# A nanobody against a Thermoprotei methyltransferase domain

The binder covered a surface built from aromatic and aliphatic loop residues, an acidic stretch of helix and neighbouring strands. That surface belonged to a methyltransferase small domain-containing protein from Thermoprotei.

Target sequence: MEVYGVKIYIHPEVYAPSDDTYLLLESLSVPRNAKFLDMGSGTGIVGIYAALHGASFVISIDVNTKASLITQCNAYLNGVPNIVNSVNASLFETLRKKLRFDIIAFNPPYLPVKDKGLLERAWSGGKSGRKIIDRFLNNVSNYLKDNGTLFLVQSSLSNPDKTMKFLRGQGFKTEIVRSKRFFFEEILVIKAYRRS

Starting nanobody: QVQLVESGGGLVRPGGSLRLSCAASGSTFIIGVMGWYRQAPGKQRELVARINDLGLTDYADSVKGRFTISRDNAKNAVYLQMNSLKPEDTAVYYCNAQPYRSRSLDYWGQGTQVTVSS

Folding the sequences together gives this model.
Amino acid sequence: MEVYGVKIYIHPEVYAPSDDTYLLLESLSVPRNAKFLDMGSGTGIVGIYAALHGASFVISIDVNTKASLITQCNAYLNGVPNIVNSVNASLFETLRKKLRFDIIAFNPPYLPVKDKGLLERAWSGGKSGRKIIDRFLNNVSNYLKDNGTLFLVQSSLSNPDKTMKFLRGQGFKTEIVRSKRFFFEEILVIKAYRRS
Amino acid sequence: QVQLVESGGGLVRPGGSLRLSCAASGSTFIIGVMGWYRQAPGKQRELVARINDLGLTDYADSVKGRFTISRDNAKNAVYLQMNSLKPEDTAVYYCNAQPYRSRSLDYWGQGTQVTVSS
């Protein structure tokens, strides 16, 4: 498929681009030569989009091995294999502590797969959907440049006010830059940045 | 490639009950929203009930208190318990499935007839 100028191979065990993905893409402003972190990369579309729009260095991280493999394949398909670096890891676990990014984007994967092992892991992330988000938030400031920006996709069902309050407590300004209503939830893109 | 198979329709007298079932195949993911729509002859298809993967529900006013939707996430199956059936409930009932956070892509069953008649 081709979406937002990005050519994407789909894998049945990897979350395909959907309206939450598009909302995030529409919110991005990629500075020229940006260092970009695509957390929860899925097919890699967000990081690849960033590379096509001027990012010079992209790390794309996913806990799903198949997502990391298809991300690198899709980077090659789009002519950016030397910019996009796909990593199979959980959140920040493998990143060097001195690494800092201009942009961090995170669409937390809620991927309830029928396989009981993957389904149980998704449900163990909690009814609130905050387990992964809270782990991310506790560490994200360590990997963001002083003038860097965070874009976080979040559901109205997982307490976005708590997220914004936490980020403001860490010195970020926060705003909701885009939202979209679905039947049972509103999906928000939260932008967070520090004072210059 | 998601396929929906409905069952449980039929003929019933006013005041009776039916249970509709629908199972989805061809998806490795739990389907985000599943539900039931109905269409009577000469009328537009209308929502009856829908349910998301967390168990949140939405019912048409005309069926509240009489119909109950439920689902089995592991099977990607959705059920509609229809009680206190009325002649105006007569319609073809369609199963619907929407992938997680998508408004532009959904799947439909072939429909099952429900007839409420004396």

All structures and outcomes here were computed rather than measured, and real binding may differ. Numbering runs sequentially along each chain, not by an antibody scheme. Each round edited the baseline, the best design up to that point.

## Round 1: N52D/S102I

Adding N52D/S102I was predicted to weaken binding. N52 in CDR2 had rested on target F184, while S102 in CDR3 grazed target S18, D19 and F182. The variant could not be placed reliably, so its contacts offered no explanation.

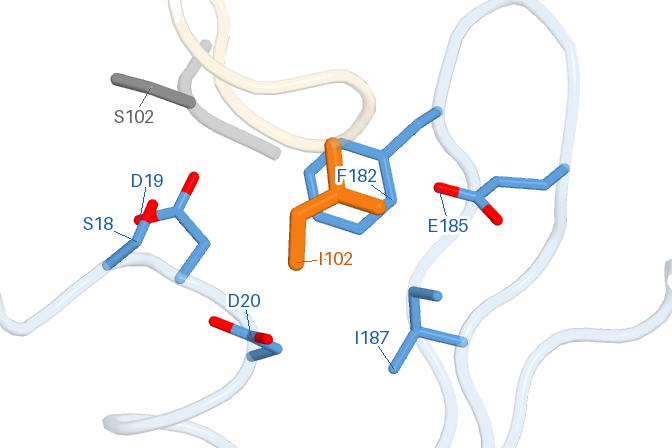
S102I on the earlier design's pose near target S18, D19 and F182, with the old side chain gray, the new one orange and target residues blue. The close-ups each come from a single predicted structure, whose polar contacts are dashed; the description keeps to bonds found in a majority of the models.

## Round 2: I30W/S102D

As far as predicted binding went, I30W/S102D was detrimental. I30 in CDR1 had lain against target P112, their backbones hydrogen-bonded. No dependable pose emerged. Tryptophan's bulk, or a new negative charge near target D19, may have been responsible.

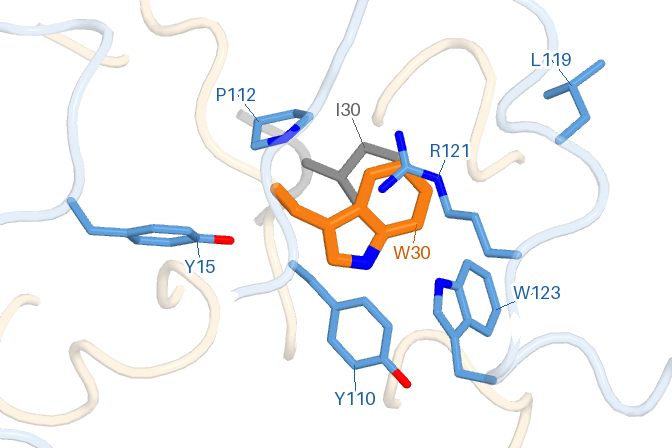
I30W with target Y15, Y110, P112 and W123.

## Round 3: N52F/R103S

For N52F/R103S, the modelled affinity declined, and the pose was again uncertain. R103 in CDR3 had lain along target F182 and hydrogen-bonded to target D19 and R181. Serine probably covered less of that surface, though a ring at binder position 52 could also have interfered.

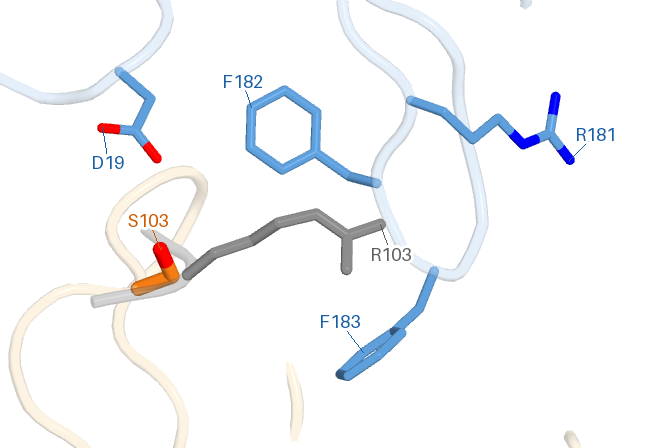
R103S on the earlier design's pose, with target D19, R181 and F182.

## Round 4: Y100F/R103Y

In the model, Y100F/R103Y made the binder stickier toward the target. Y103 kept the backbone bond to target D19 and the contact with F182, and gave up R181 to lie against and hydrogen-bond with E185. Tyrosine's ring and hydroxyl plausibly suited this mixed aromatic and acidic site.

The pose shifted, taking CDR3 position 100 from target Y110 to Y15 and costing binder T28 its hydrogen bonds. Both edits entered the baseline.

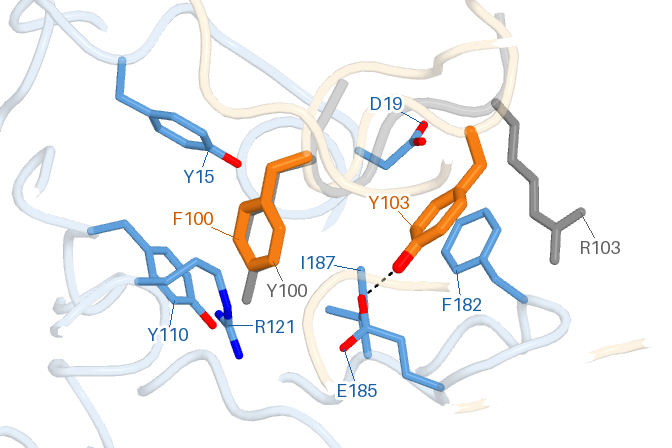
R103Y and Y100F with target Y15, D19, Y110, F182 and E185.

## Round 5: D58T/F100Y

For D58T/F100Y, the predicted strength of binding persisted. In CDR2, T58 kept target F184 but lost F183. The restored Y100 met target L111 instead of Y15, and CDR1 regained hydrogen bonds. Either ring seemed acceptable at position 100, although the edits could have offset each other. The baseline stayed.

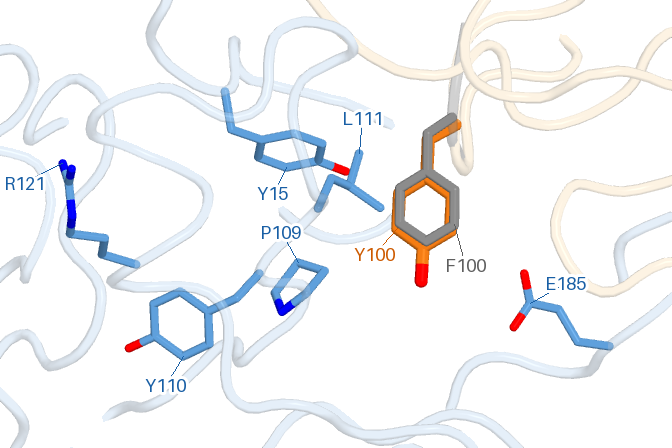
F100Y with target Y15, Y110 and L111.

## Round 6: D58E/S102T

Adding D58E/S102T was expected to make binding far weaker, and left no trustworthy pose. D58 had touched target F183 and F184, and S102 had hydrogen-bonded to target S18. Isoleucine, aspartate and now threonine at 102 had all accompanied uncertain poses, suggesting little room there, though none was tried alone.

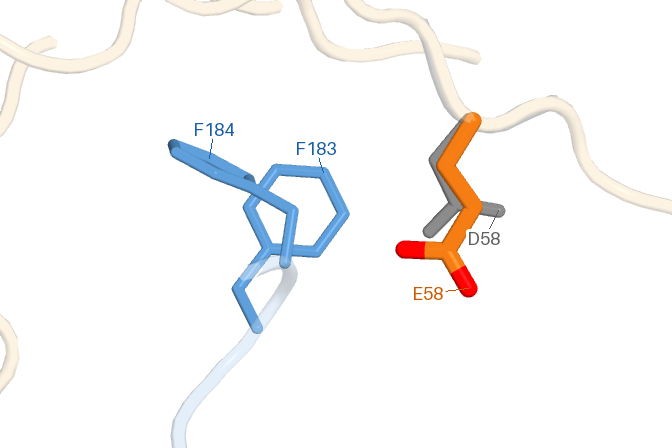
D58E beside target F183 and F184.

## Round 7: T28L/Y103F

For predicted binding, T28L/Y103F was severely detrimental. L28 in CDR1 touched target P12 as threonine had. F103 kept target F182 but lost D19 and E185 as the pose moved. The missing hydroxyl was the likelier cause, since a bare ring cannot hydrogen-bond to a carboxylate.

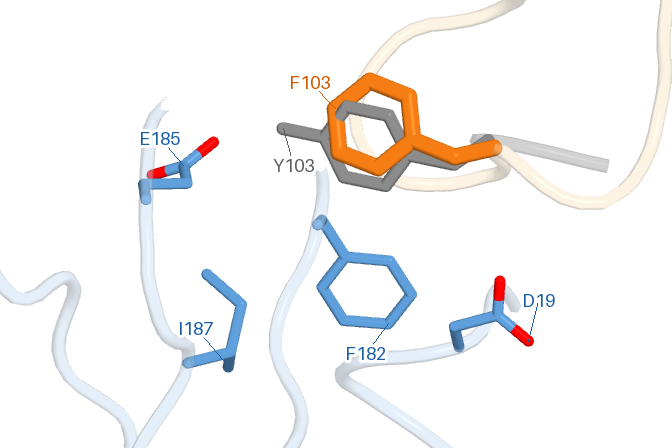
Y103F with target D19, F182 and E185.

## Round 8: L54M/Y103T

For L54M/Y103T, the computed affinity declined. In CDR2, position 54 traded a light touch on target L157 for L111. T103 hydrogen-bonded to target D19 and K180 and kept F182, but did not reach E185. Binder V33, R50 and D58 all slid off target F184, and the new polar contacts apparently did not compensate.

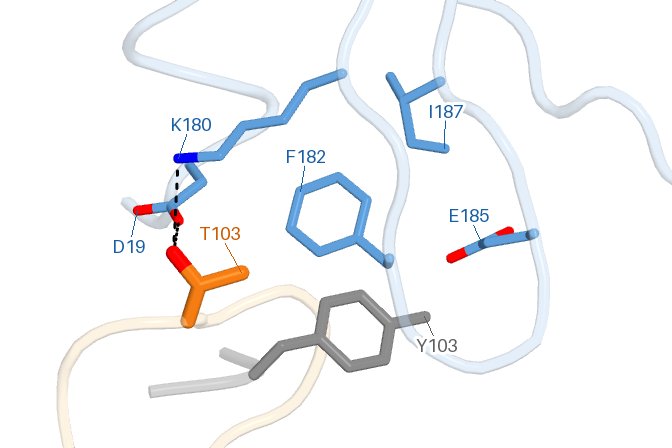
Y103T with target D19, K180, F182 and E185.

## Round 9: R50L/D58Y

R50L/D58Y rendered the modelled binder stickier. Both CDR2 positions contacted target F183 and F184 before and after, and framework residue L47 joined them on F183. The partners hardly changed, but the chemistry did: leucine and tyrosine probably covered the phenylalanine rings at a lower desolvation cost than charged side chains. The pair was carried forward.

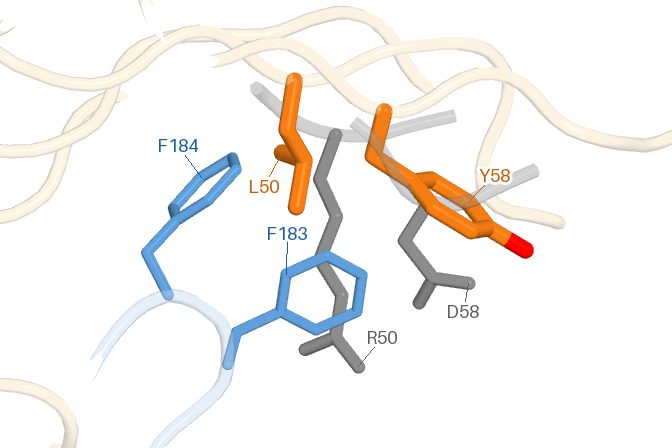
R50L and D58Y beside target F183 and F184.

## Round 10: D53Y/L54F

For D53Y/L54F, the expected strength of binding shrank. D53 in CDR2 had formed a salt bridge with target R121, whereas Y53 lay on V113. F54 left target R121, kept L157 and reached L111 and P112. The larger rings may have displaced the binder, whose R101 lost its salt bridge to target E185.

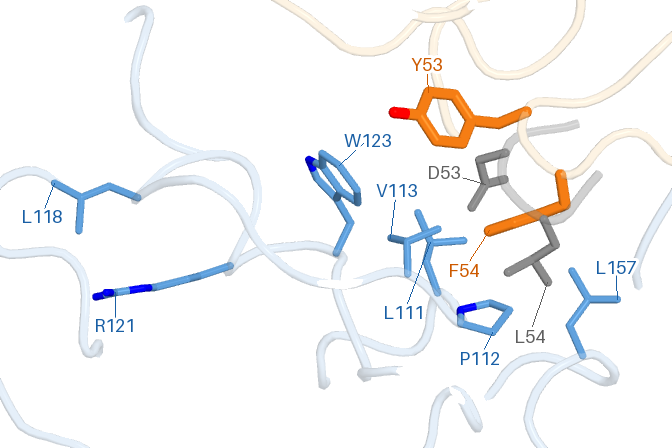
L54F and D53Y with target L111, P112, V113, R121 and L157.

## Round 11: V33M/R101Y

Adding V33M/R101Y was predicted to weaken binding greatly, and no reliable pose was found. V33 in CDR1 had sat on target F184. R101 in CDR3 had lain against target I187 and formed salt bridges with D20 and E185. Neutral tyrosine could not replace that charge pairing, although the longer methionine may also have hurt.

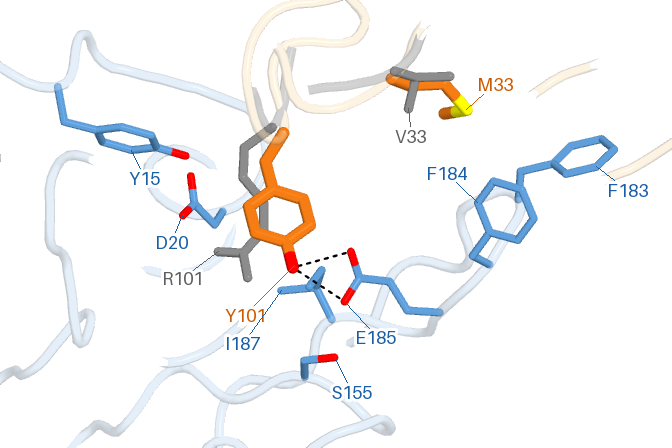
R101Y and V33M with target D20, F184, E185 and I187.

## Round 12: D53V/Y58M

As far as modelled binding went, D53V/Y58M was detrimental. V53 gave up the salt bridge to target R121 and only brushed L111. M58 still met target F183 and F184, but binder L47 lost F183. Either the missing charge or the missing ring could have mattered.

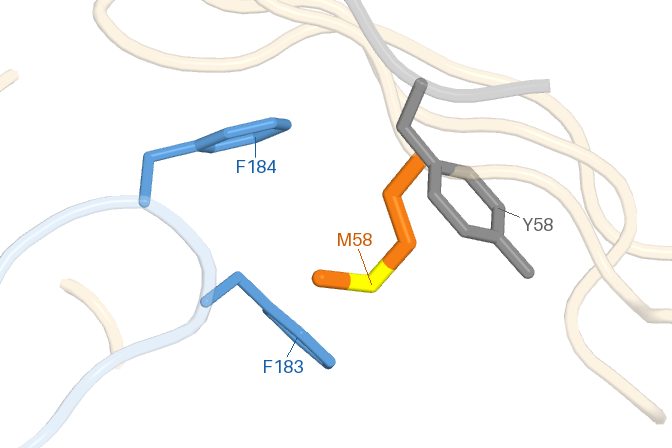
Y58M beside target F183 and F184.

## Round 13: Y58M/R101G

For Y58M/R101G, the predicted affinity fell sharply. M58 behaved as before. G101 kept the backbone bond to target D19 but lost D20, E185 and I187. Since Y58M had accompanied a smaller decline in the previous round, the loss of arginine was probably the main cause.

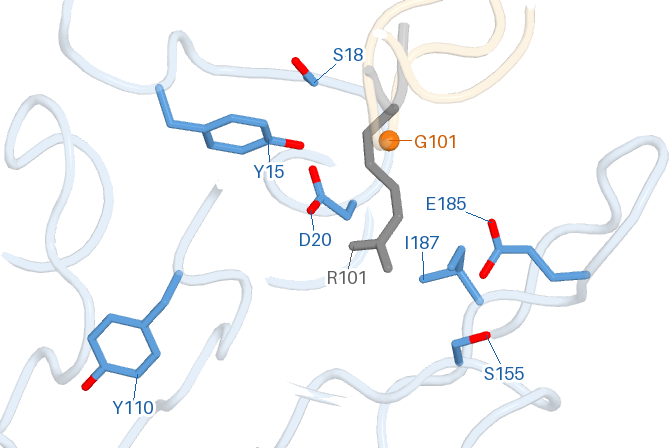
R101G with target D20, E185 and I187.

## Round 14: T28F/L54I

T28F/L54I made the binder stickier in the prediction. F28, like T28, only skimmed target P12, while I54 left target R121 and merely brushed L157, so neither explained the gain directly. The pose shifted, settling binder F29 onto target E13, V14 and Y15. That may have outweighed the contacts lost by I30 and L47 and the broken D53 salt bridge. This variant became the baseline.

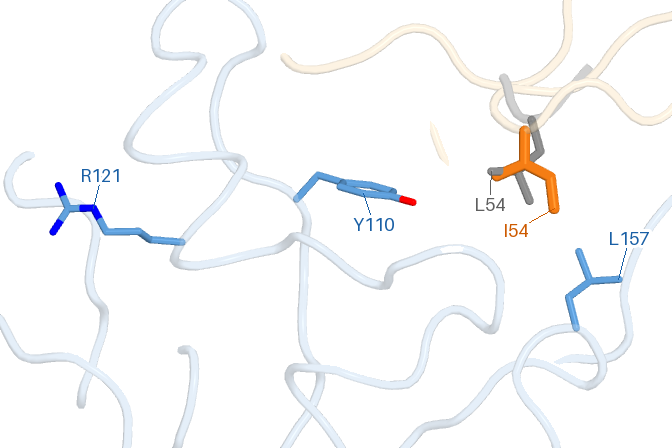
L54I with target Y110, R121 and L157.

## Round 15: L50S/Y103K

For L50S/Y103K, the computed strength of binding shrank greatly, with no dependable pose. L50 had covered target F183 and F184, and Y103 had engaged target D19, F182 and E185. Both edits removed nonpolar surface, and lysine's charge apparently did not make up for it.

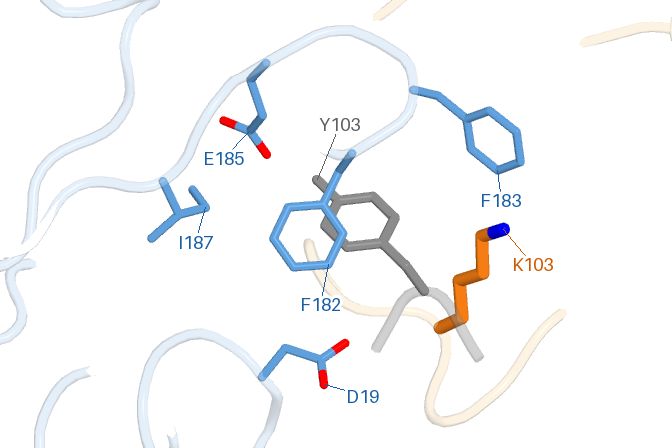
Y103K with target D19, F182 and E185.

## Round 16: F100L/R101H

Adding F100L/R101H was expected to make binding much weaker. F100 had lain against target Y15 and Y110, whereas L100 only grazed Y15. H101 touched target Y15, S155 and I187 but lost the D19 bond and the salt bridges to D20 and E185. Histidine, shorter and mostly neutral, seemed a poor substitute for arginine.

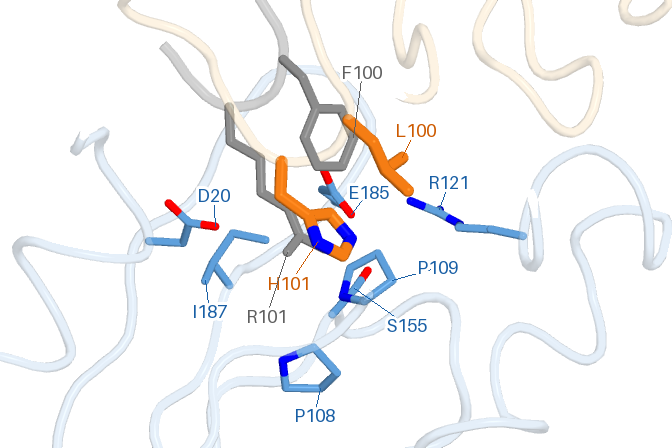
R101H and F100L with target D20, S155, E185 and I187.

## Round 17: N52D/I54V

For predicted binding, N52D/I54V was strongly detrimental. D52 stayed on target F184, V54 lost its light hold on target L157, and binder Y103 no longer lay against target D19. These small changes did not explain so large a drop, though a charge against a phenylalanine ring may have been costly.

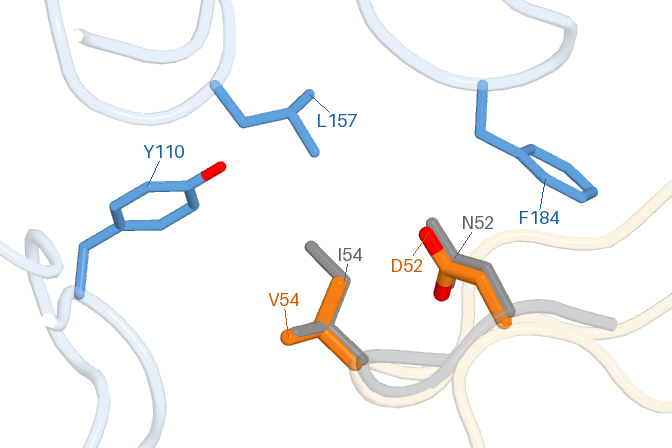
N52D and I54V with target Y110, L157 and F184.

## Round 18: S27D/D53E

For S27D/D53E, the modelled affinity held steady. D27 in CDR1 rested more closely on target P12 than serine had. D53 had only brushed target Y110, while the longer E53 hydrogen-bonded to it and touched L111. The extra contacts brought no clear benefit, and the baseline stayed.

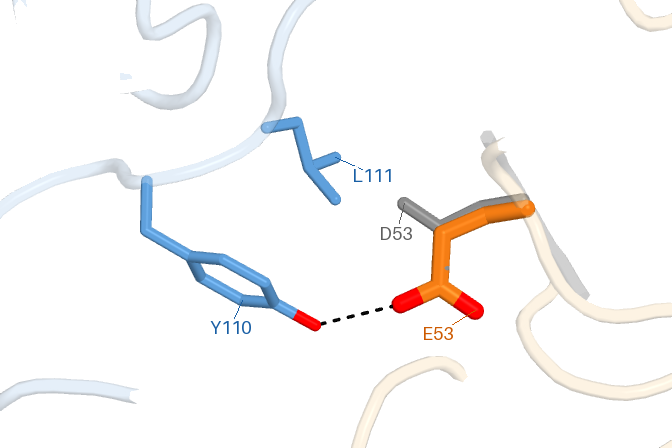
D53E with target Y110 and L111.

## What the target wanted

The best design came from round 14 and carried T28F/R50L/L54I/D58Y/Y100F/R103Y. It was predicted to bind far better than the starting nanobody, with a confidently modelled interface.

Final sequence: QVQLVESGGGLVRPGGSLRLSCAASGSFFIIGVMGWYRQAPGKQRELVALINDIGLTYYADSVKGRFTISRDNAKNAVYLQMNSLKPEDTAVYYCNAQPFRSYSLDYWGQGTQVTVSS

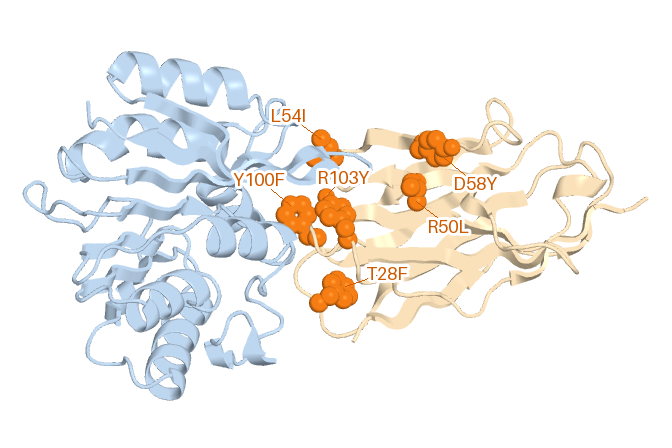
The final complex, with the target pale blue, the binder pale orange and side chains that differ from the start as orange spheres.

Because edits came in pairs, single-position preferences remained inferences. In CDR3, the predictions favored arginine at 101 to pair with target D20 and E185, and small serine at 102 beside target S18. At 103 they favored tyrosine, with its ring on target F182 and its hydroxyl available to E185.

Around that polar core, they favored hydrophobic cover. Binder L50 and Y58, with V33, neutral N52 and L56, covered the target's F183/F184 patch. Binder F29 and an aromatic ring at 100 met target Y15, with F100 also reaching Y110.

The predictions argued against replacing R101, enlarging S102, removing the ring or hydroxyl of Y103, placing charge against the phenylalanine patch, or putting rings at both 53 and 54. Extra contacts alone did not reliably improve predicted binding.